Researcher: The target is a response regulator from Cytophagales, with this sequence: MKTFIIDDDYISIYLTKHALREAGTPGDIFSFLSAQEALTTILQAKPENIPDIIFLDLNMPGMSGWQFLEALAPYKNRLLDKCQIHILTSSLDLADMARSEEFEIVSGFIHKTIDQANIKAIIAQIEEQAGLEKFTAG

The starting minibinder has this sequence: MSKKEIEELAKEILKFLGMDKLVVLSNEEARKSKNEMYFKRGKTIVMTGAAFKNLLKQMKELKKKEKKQ

In silico complex, binder last:
């Protein structure tokens, strides 16, 4: 499994990597301090190198998370059913959630700081459509 | 907040987001997470209890502003 973390905050990146490791997530983790660098990497990537998960911060200098999503939108056919994008936010906001619905490639929102339980929920959702039954049958 | 008010606000949240169904994670693992998160599965939105409580509060405040404006 290949994971991208796009966030200009070193501490946020560290904590996200920590949550991924605590959840036992296999595979490589790549971090980008610049949304532009991540965008370039994705657009030049071979299909096998497209990440399975992206954790995207919205508030970055230069290219914002929203601008990153806008730039990716024309390429959604390459990403849908292959790459899940989860927005990391310091404040879960109805207006931002509604705006994200304009982007089919957005899979969800997570309030910072992401933890192991959040990662496990995301992985369960990826692995099967019945992920709700595993969490609700508890 | 009453059960009836919660159901009405949840319907308003679904309308605001353009979604059909809302599911709150209720298993022991999901309840232990204090973090707010949601994810989409088609037209169903699935969220933690913390996220749901926050969105109910926000929707209630939004409705207050619409009435006062």
């Amino acid at each position: 499994m290949k994971t991208f973390i796009i966030d200009d905050d070193y501490i946020s990146i560290y904590l996200t990597k920590h949550a991924l490791r605590e959840a036992g997530t296999p595979g490589d983790i790549f971090s980008f301090l610049s949304a532009q660098e991540a965008l370039t990497t994705i657009l030049q990537a071979k299909p096998e190198n497209i990440p399975d998960i992206i954790f995207l911060d919205l508030n970055m200098p230069g290219m914002s998370g929203w601008q990153f999503l806008e730039a990716l939108a024309p390429y959604k056919n390459r990403l849908l059913d292959k790459c899940q994008i989860h927005i990391l936010t310091s404040s879960l906001d109805l207006a931002d959630m509604a705006r994200s619905e304009e982007f089919e490639i957005v899979s969800g929102f997570i309030h910072k700081t992401i933890d192991q339980a959040n990662i496990k929920a995301i992985i369960a959702q990826i692995e099967e459509q019945a992920g709700l039954e595993k969490f609700t049958a508890g | 907040m009453s059960k009836k008010e919660i159901e009405e606000l949840a319907k308003e949240i679904l309308k605001f987001l353009g979604m059909d169904k809302l599911v709150v994670l209720s298993n022991e693992e999901a309840r232990k997470s204090k973090n707010e998160m949601y994810f989409k599965r088609g037209k169903t939105i699935v969220m933690t209890g913390a996220a749901f409580k926050n969105l109910l509060k926000q929707m209630k405040e939004l409705k207050k502003k619409e009435k006062k404006q």

Modeller: Every structure and outcome here comes from computational prediction, and no binding has been measured.

Researcher: What does V23D/L55Q do? Binder V23 has no lasting target contact, while L55, in the second helix, rests against target L94 and M97.

Modeller: It is predicted to impair binding severely, and no reliable complex emerges. Glutamine probably suits that hydrophobic patch poorly, though a charge at position 23 could also disturb the binder's first strand. The starting design remains the parent sequence.

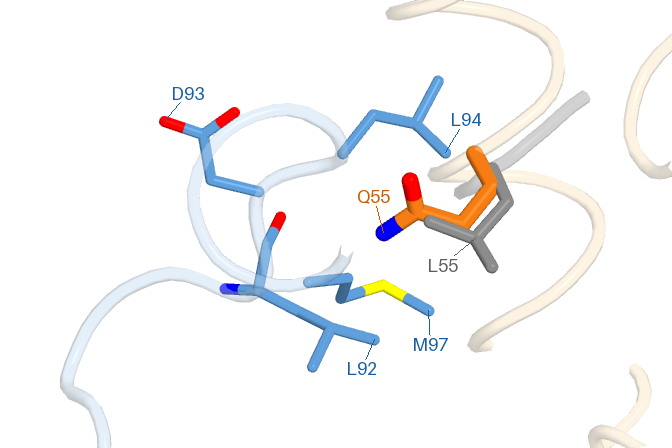
L55Q is overlaid on the parent's pose near target L94 and M97, with the old side chain gray, the new one orange and target residues blue. Here and below, any dashes link polar atoms that lie close in one sampled model; the description keeps to bonds found in a majority of the models.

Researcher: How about S26E, in a binder loop where the serine makes no persistent contact?

Modeller: This mutant ranks higher and becomes the parent sequence. The glutamate makes no persistent contact either. Binder M37 picks up target A121 and binder N35 stops packing against target H111, but these shifts don't clearly explain the gain.

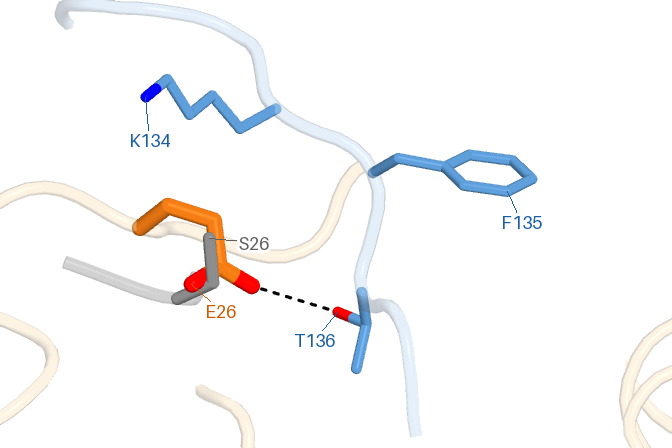
S26E is shown with target K134, F135 and T136.

Researcher: Take I13V/R41L. I13, in the binder's first helix, grazes target L94. R41, in its second strand, lies against target Q125 and hydrogen-bonds to that residue's backbone.

Modeller: The pair is expected to hurt. Valine still grazes L94, while leucine loses Q125 and only brushes target Q129. Leucine's side chain cannot donate a hydrogen bond, which may matter, although the smaller valine could contribute too.

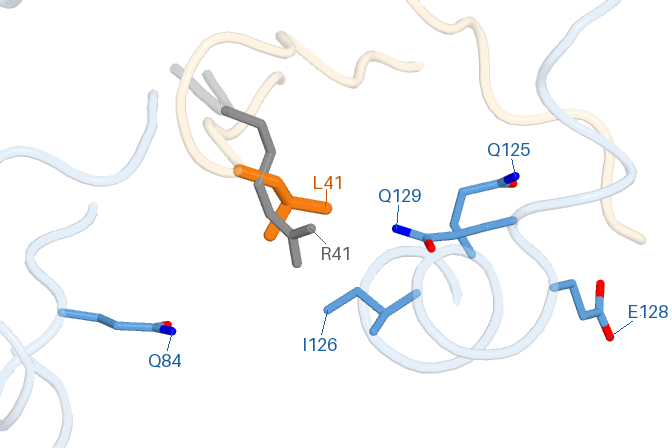
R41L is shown with target Q125, E128 and Q129.

Researcher: And N35G/L55W? The binder's loop residue N35 hydrogen-bonds to target N118 and the backbone of H111 and T113, and L55 sits on target L94 and M97.

Modeller: It ranks far lower, with no dependable binding pose. Glycine removes the side chain that makes those bonds, and tryptophan may be too bulky for the leucine's place. Their effects can't be separated here.

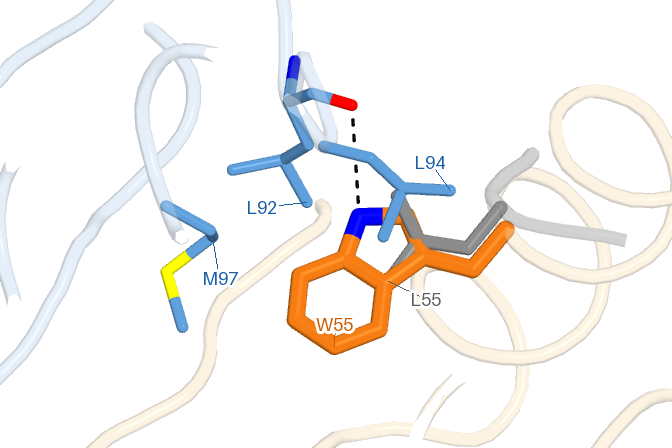
L55W is shown with target L92, L94 and M97.

Researcher: What happens with K3P/E7I? Both sit in the binder's first helix without regular target contact.

Modeller: The mutant is predicted to impair binding. Neither new residue engages the target, so the contacts offer no explanation. An effect on the helix itself is possible.

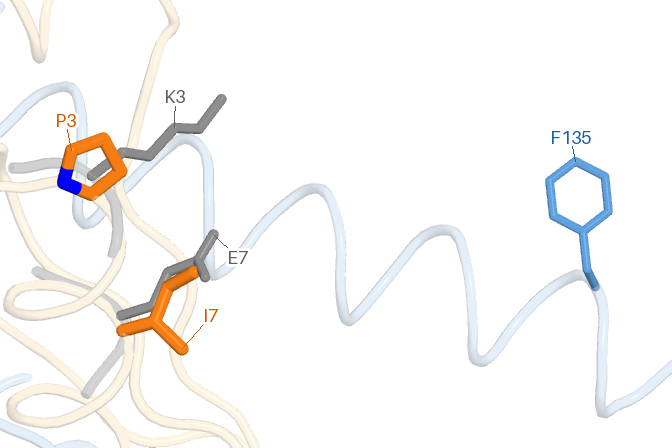
K3P and E7I are shown with target F135.

Researcher: Consider E26Y/R41G. Binder E26 has no settled partner, and R41 has its packing and hydrogen bond with target Q125.

Modeller: This is expected to hurt badly, leaving the binder's placement uncertain. Glycine removes the side chain that meets Q125 and may loosen the strand, while tyrosine replaces a glutamate that was favorable on its own. Either could be responsible.

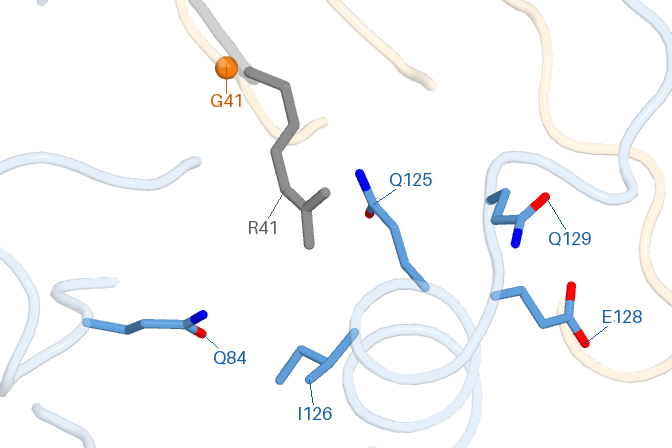
R41G is shown with target Q125, E128 and Q129.

Researcher: What about E36R/N54F? E36, in the binder's second strand, touches target L92 and H111 and pairs with H111 backbone to backbone. N54, in the second helix, hydrogen-bonds to the L92 backbone.

Modeller: It ranks lower. Arginine keeps the pairing and adds a hydrogen bond to H111 but loses L92, and phenylalanine trades asparagine's hydrogen bond for packing on L92. Binder K40 also stops packing against target S107. The new contacts apparently don't repay the losses.

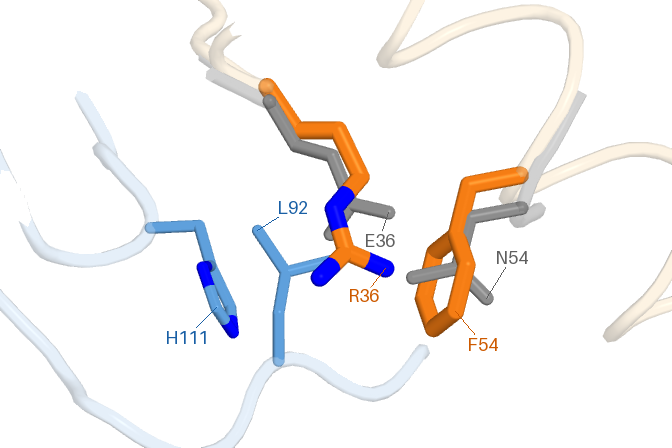
E36R and N54F are shown with target L92 and H111.

Researcher: How does M19I/Y38F fare? The binder's loop residue M19 just reaches target E101. Y38, in the second strand, lies against target M97 and F109 and pairs with the F109 backbone.

Modeller: It is predicted to impair binding. Isoleucine still skims E101, and phenylalanine keeps tyrosine's contacts while adding target L92 and G108. Elsewhere, binder E29 comes off target K120 and R41 stops packing on Q125. The cause is unclear, but extra packing at one position doesn't ensure a better design.

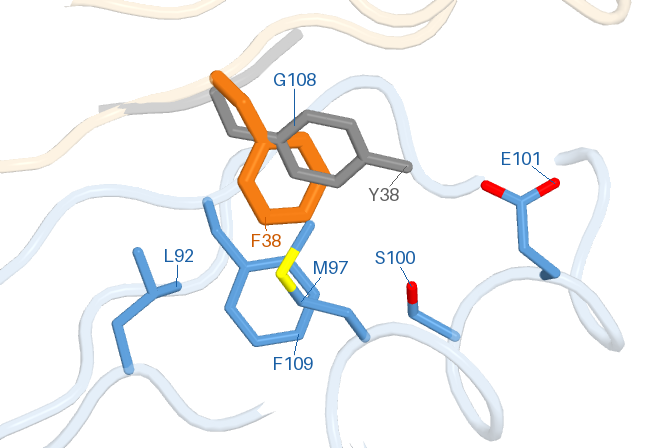
Y38F is shown with target L92, M97, G108 and F109.

Researcher: Then take E29F/M59Y. The binder's loop residue E29 leans on target K120, and M59, in the second helix, on target L94.

Modeller: This mutant ranks much lower and yields no trustworthy pose. Phenylalanine removes a negative charge beside a lysine, and a rigid tyrosine may fit L94 less well than flexible methionine. Both explanations are tentative.

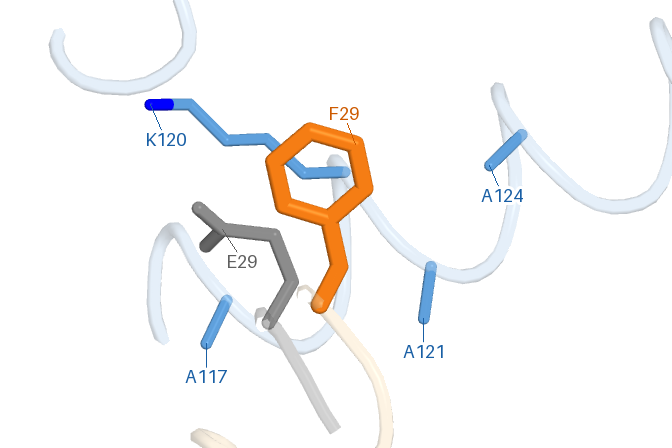
E29F is shown with target A117, K120, A121 and A124.

Researcher: What of I13Y/M37P? Binder I13 lightly contacts target L94, while M37, in the second strand, nestles against target I110, N118, A121 and I122.

Modeller: The pair is expected to hurt greatly, and the complex is no longer predicted with confidence. Proline lacks methionine's reach and a backbone NH, so it plausibly disrupts both the packing and the strand. Tyrosine might also crowd the first helix.

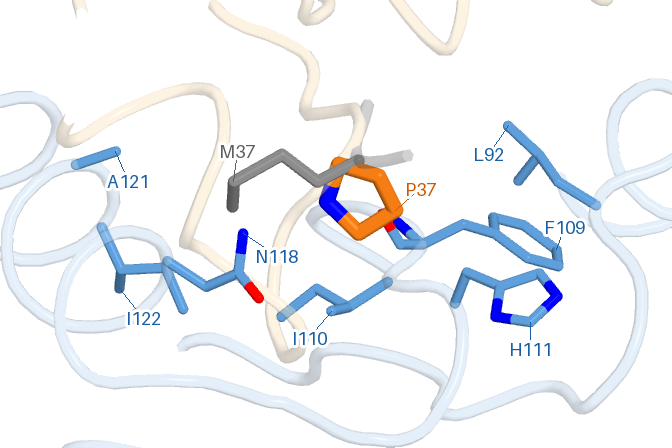
M37P is overlaid on the parent's pose near target I110, N118, A121 and I122.

Researcher: And F16S/E26L? F16, in the binder's first helix, covers target L94 and A98, while E26 has no consistent contact.

Modeller: It is predicted to impair binding sharply, with no convincing pose. A small, polar serine would probably leave that hydrophobic surface uncovered, though losing the glutamate may add to the cost.

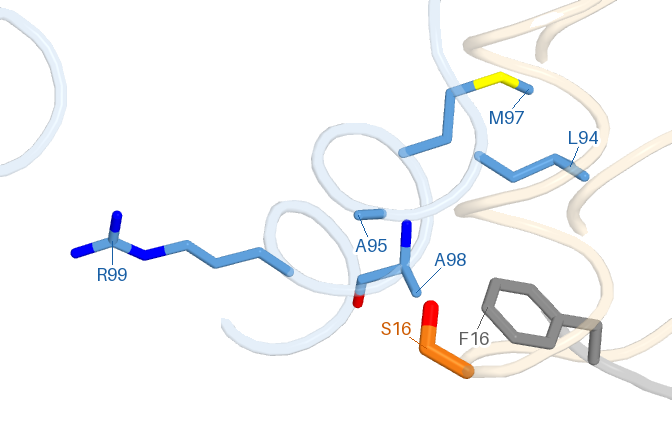
F16S is overlaid on the parent's pose near target L94, A95 and A98.

Researcher: What does K32P/Y38V give? The binder's loop residue K32 makes no lasting contact, and Y38 has its packing on target M97 and F109 and its backbone pairing with F109.

Modeller: It is predicted to improve binding, and both substitutions join S26E in the parent sequence. Proline brushes target A117. Valine keeps the pairing and M97, and packs against L92 instead of F109. Binder L55 also reaches L92, while E29 leaves K120. Valine favors strands and proline may stiffen the loop, but neither can be credited alone.

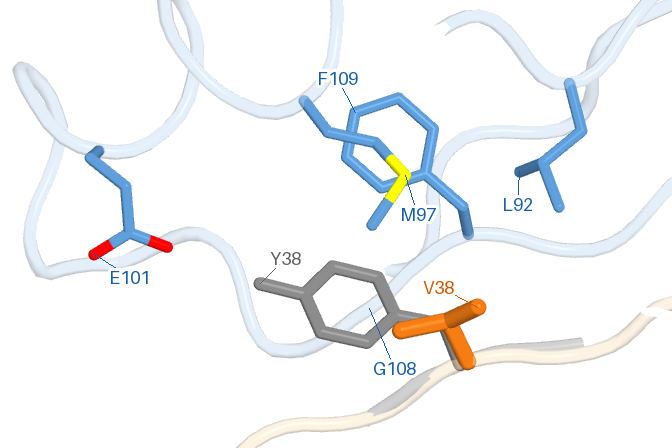
Y38V is shown with target L92, M97 and F109.

Researcher: How about P32I/I45K? Binder P32 skims target A117, and I45, in the third strand, is only just in touch with target M97.

Modeller: It ranks far lower, and no reliable arrangement is found. Lysine may bring a charge into hydrophobic surroundings near M97, and isoleucine would remove any loop rigidity that proline supplies.

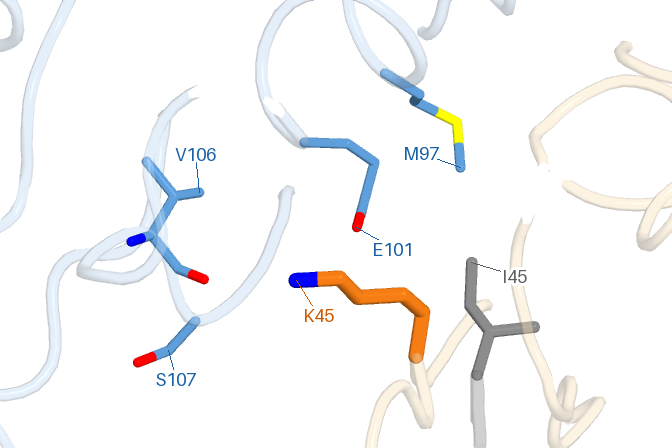
I45K is overlaid on the parent's pose near target M97, E101 and V106.

Researcher: What about N35R? Here binder N35 rests against target H111 and hydrogen-bonds to N118 and the backbone of H111 and T113.

Modeller: It ranks about level, so the parent sequence is unchanged. Arginine exchanges those contacts for packing and a salt bridge with target D115, and binder I6, E7 and A10 now meet target F135. The gains and losses seem to balance, suggesting that asparagine's bonds are replaceable.

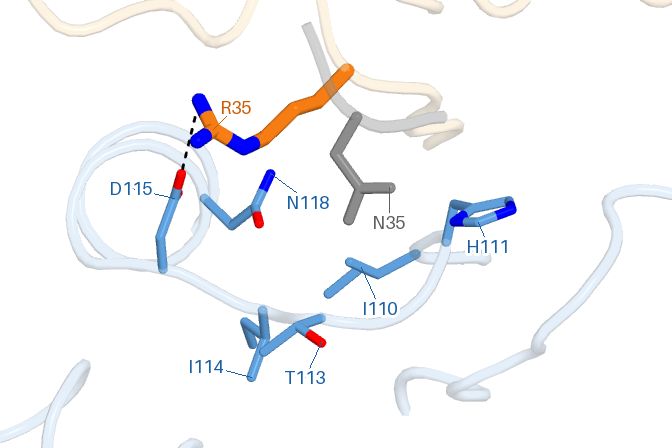
N35R is shown with target H111, T113, D115 and N118.

Researcher: And L17T? That leucine, in the binder's first helix, contacts target L94, M97 and A98.

Modeller: It is expected to hurt. Threonine retains only M97, and binder K40 loses its hydrogen bond to the target's V106 backbone. Binder I13 settles onto L94 and F39 onto target H86 and A121, apparently without compensating. Threonine is probably too short and polar for this patch, and it is less comfortable in a helix.

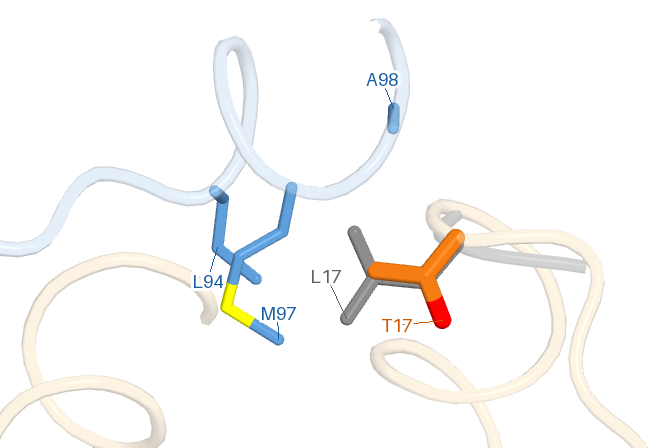
L17T is shown with target L94, M97 and A98.

Researcher: Consider R41F/N54M. In this parent sequence, binder R41 only grazes target Q125 and E128, and N54 grazes target L92.

Modeller: The mutant ranks lower. Phenylalanine packs against target Q129 and L132, methionine stays marginal at L92, and binder F39 gains target H86 and I122. Those contacts don't explain the decline. R41L and R41G also appear in lower-ranked mutants, hinting that this polar stretch prefers arginine, but each has a second substitution.

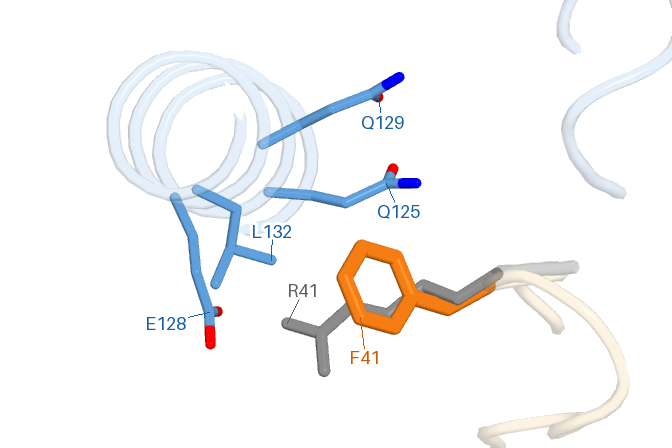
R41F is shown with target Q125, E128, Q129 and L132.

Researcher: What happens with N35R/G49E? Binder N35 has its contacts with target H111, T113 and N118, while G49, in the second helix, has no regular partner.

Modeller: It is expected to help, and both substitutions enter the parent sequence. Arginine forms a salt bridge with target D115 and touches A117, while glutamate packs against target K134 and forms a salt bridge with it. Binder I6, E7 and A10 again meet F135, and M37 loses I122. Since N35R alone is neutral, G49E probably makes the difference, at least alongside arginine. Glutamate both complements the lysine and suits a helix better than glycine.

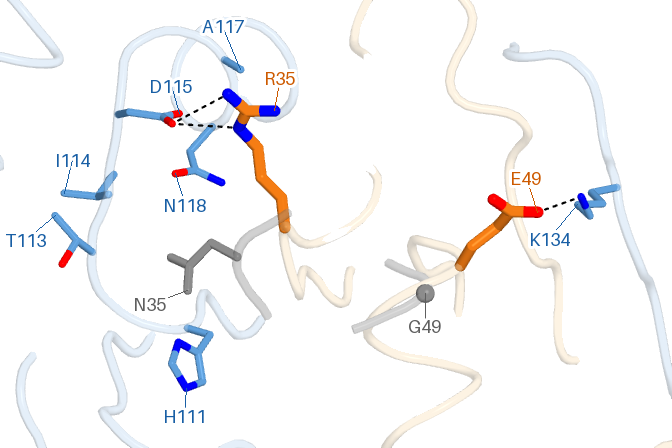
N35R and G49E are shown with target D115, A117 and K134.

Researcher: And E26L/E49F? Binder E26 now lies against target L132 and pairs with its backbone, and E49 has its packing and salt bridge with target K134.

Modeller: This is predicted to impair binding, so the parent sequence stands. Neither new residue holds a target contact. Binder V23 also loses target E133, and V24 its backbone bond to K134. The two glutamates likely help secure the target's C-terminal tail, though their shares can't be separated.

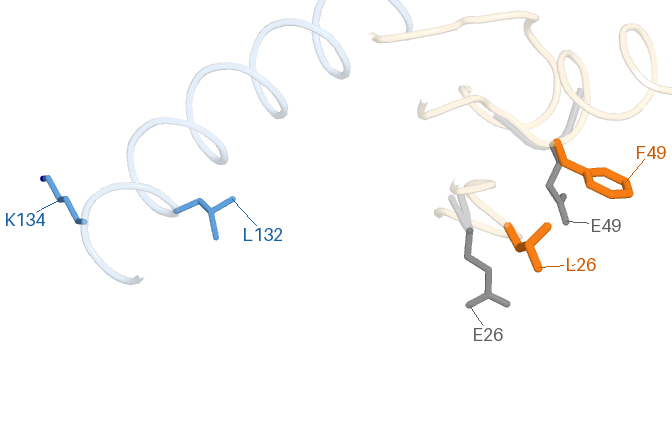
E26L and E49F are shown with target L132 and K134.

Researcher: Which design ranks highest overall?

Modeller: The one carrying S26E/K32P/N35R/Y38V/G49E, which ranks far above the start and has a confidently predicted interface. Its sequence is: MSKKEIEELAKEILKFLGMDKLVVLENEEARPSKREMVFKRGKTIVMTEAAFKNLLKQMKELKKKEKKQ

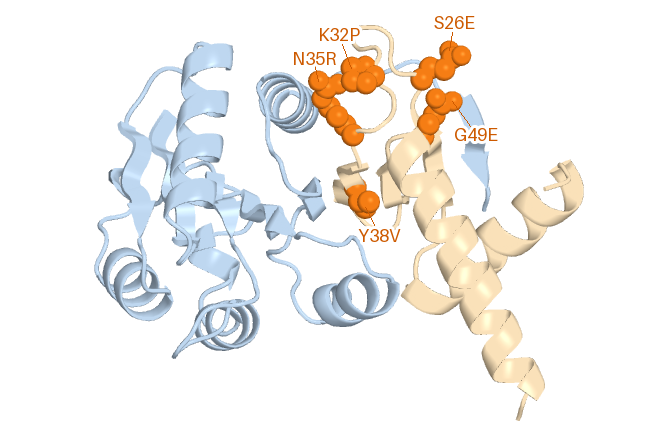
The whole final complex has the target in pale blue, the binder in pale orange and the side chains that differ from the start as orange spheres.

Researcher: What does this target want from a binder?

Modeller: The predictions favor an intact strand across binder positions 36 to 40, paired with the backbone of target H111, F109 and S107. Along it, hydrophobic M37 meets target I110 and A121, F39 meets H86 and I122, and a compact V38 suits L92 and M97. Positive side chains sit at either end, with R35 facing target D115 and K40 facing E101, although asparagine does about as well at 35 in the one direct comparison. R41 offers a hydrogen bond to target Q125.

They also favor hydrophobic cover for target L92, L94, M97 and A98, supplied by binder F16, L17, L55 and M59, with Q58 bonding to the backbone nearby. Leucine at 17 has the most direct support.

The target's tail, from L132 to A137, pairs with the backbone of binder L22, V24 and E26, while the binder's helices pack around target F135. Glutamate is favored at 26, and at 49 opposite target K134.

The predictions argue against polar replacements on the hydrophobic patch, large aromatics at 55 or 59, proline or glycine in the second strand, lysine at 45, and hydrophobic replacements at 26, 41 or 49. Most of these warnings rest on paired substitutions, so they are less certain for any single position.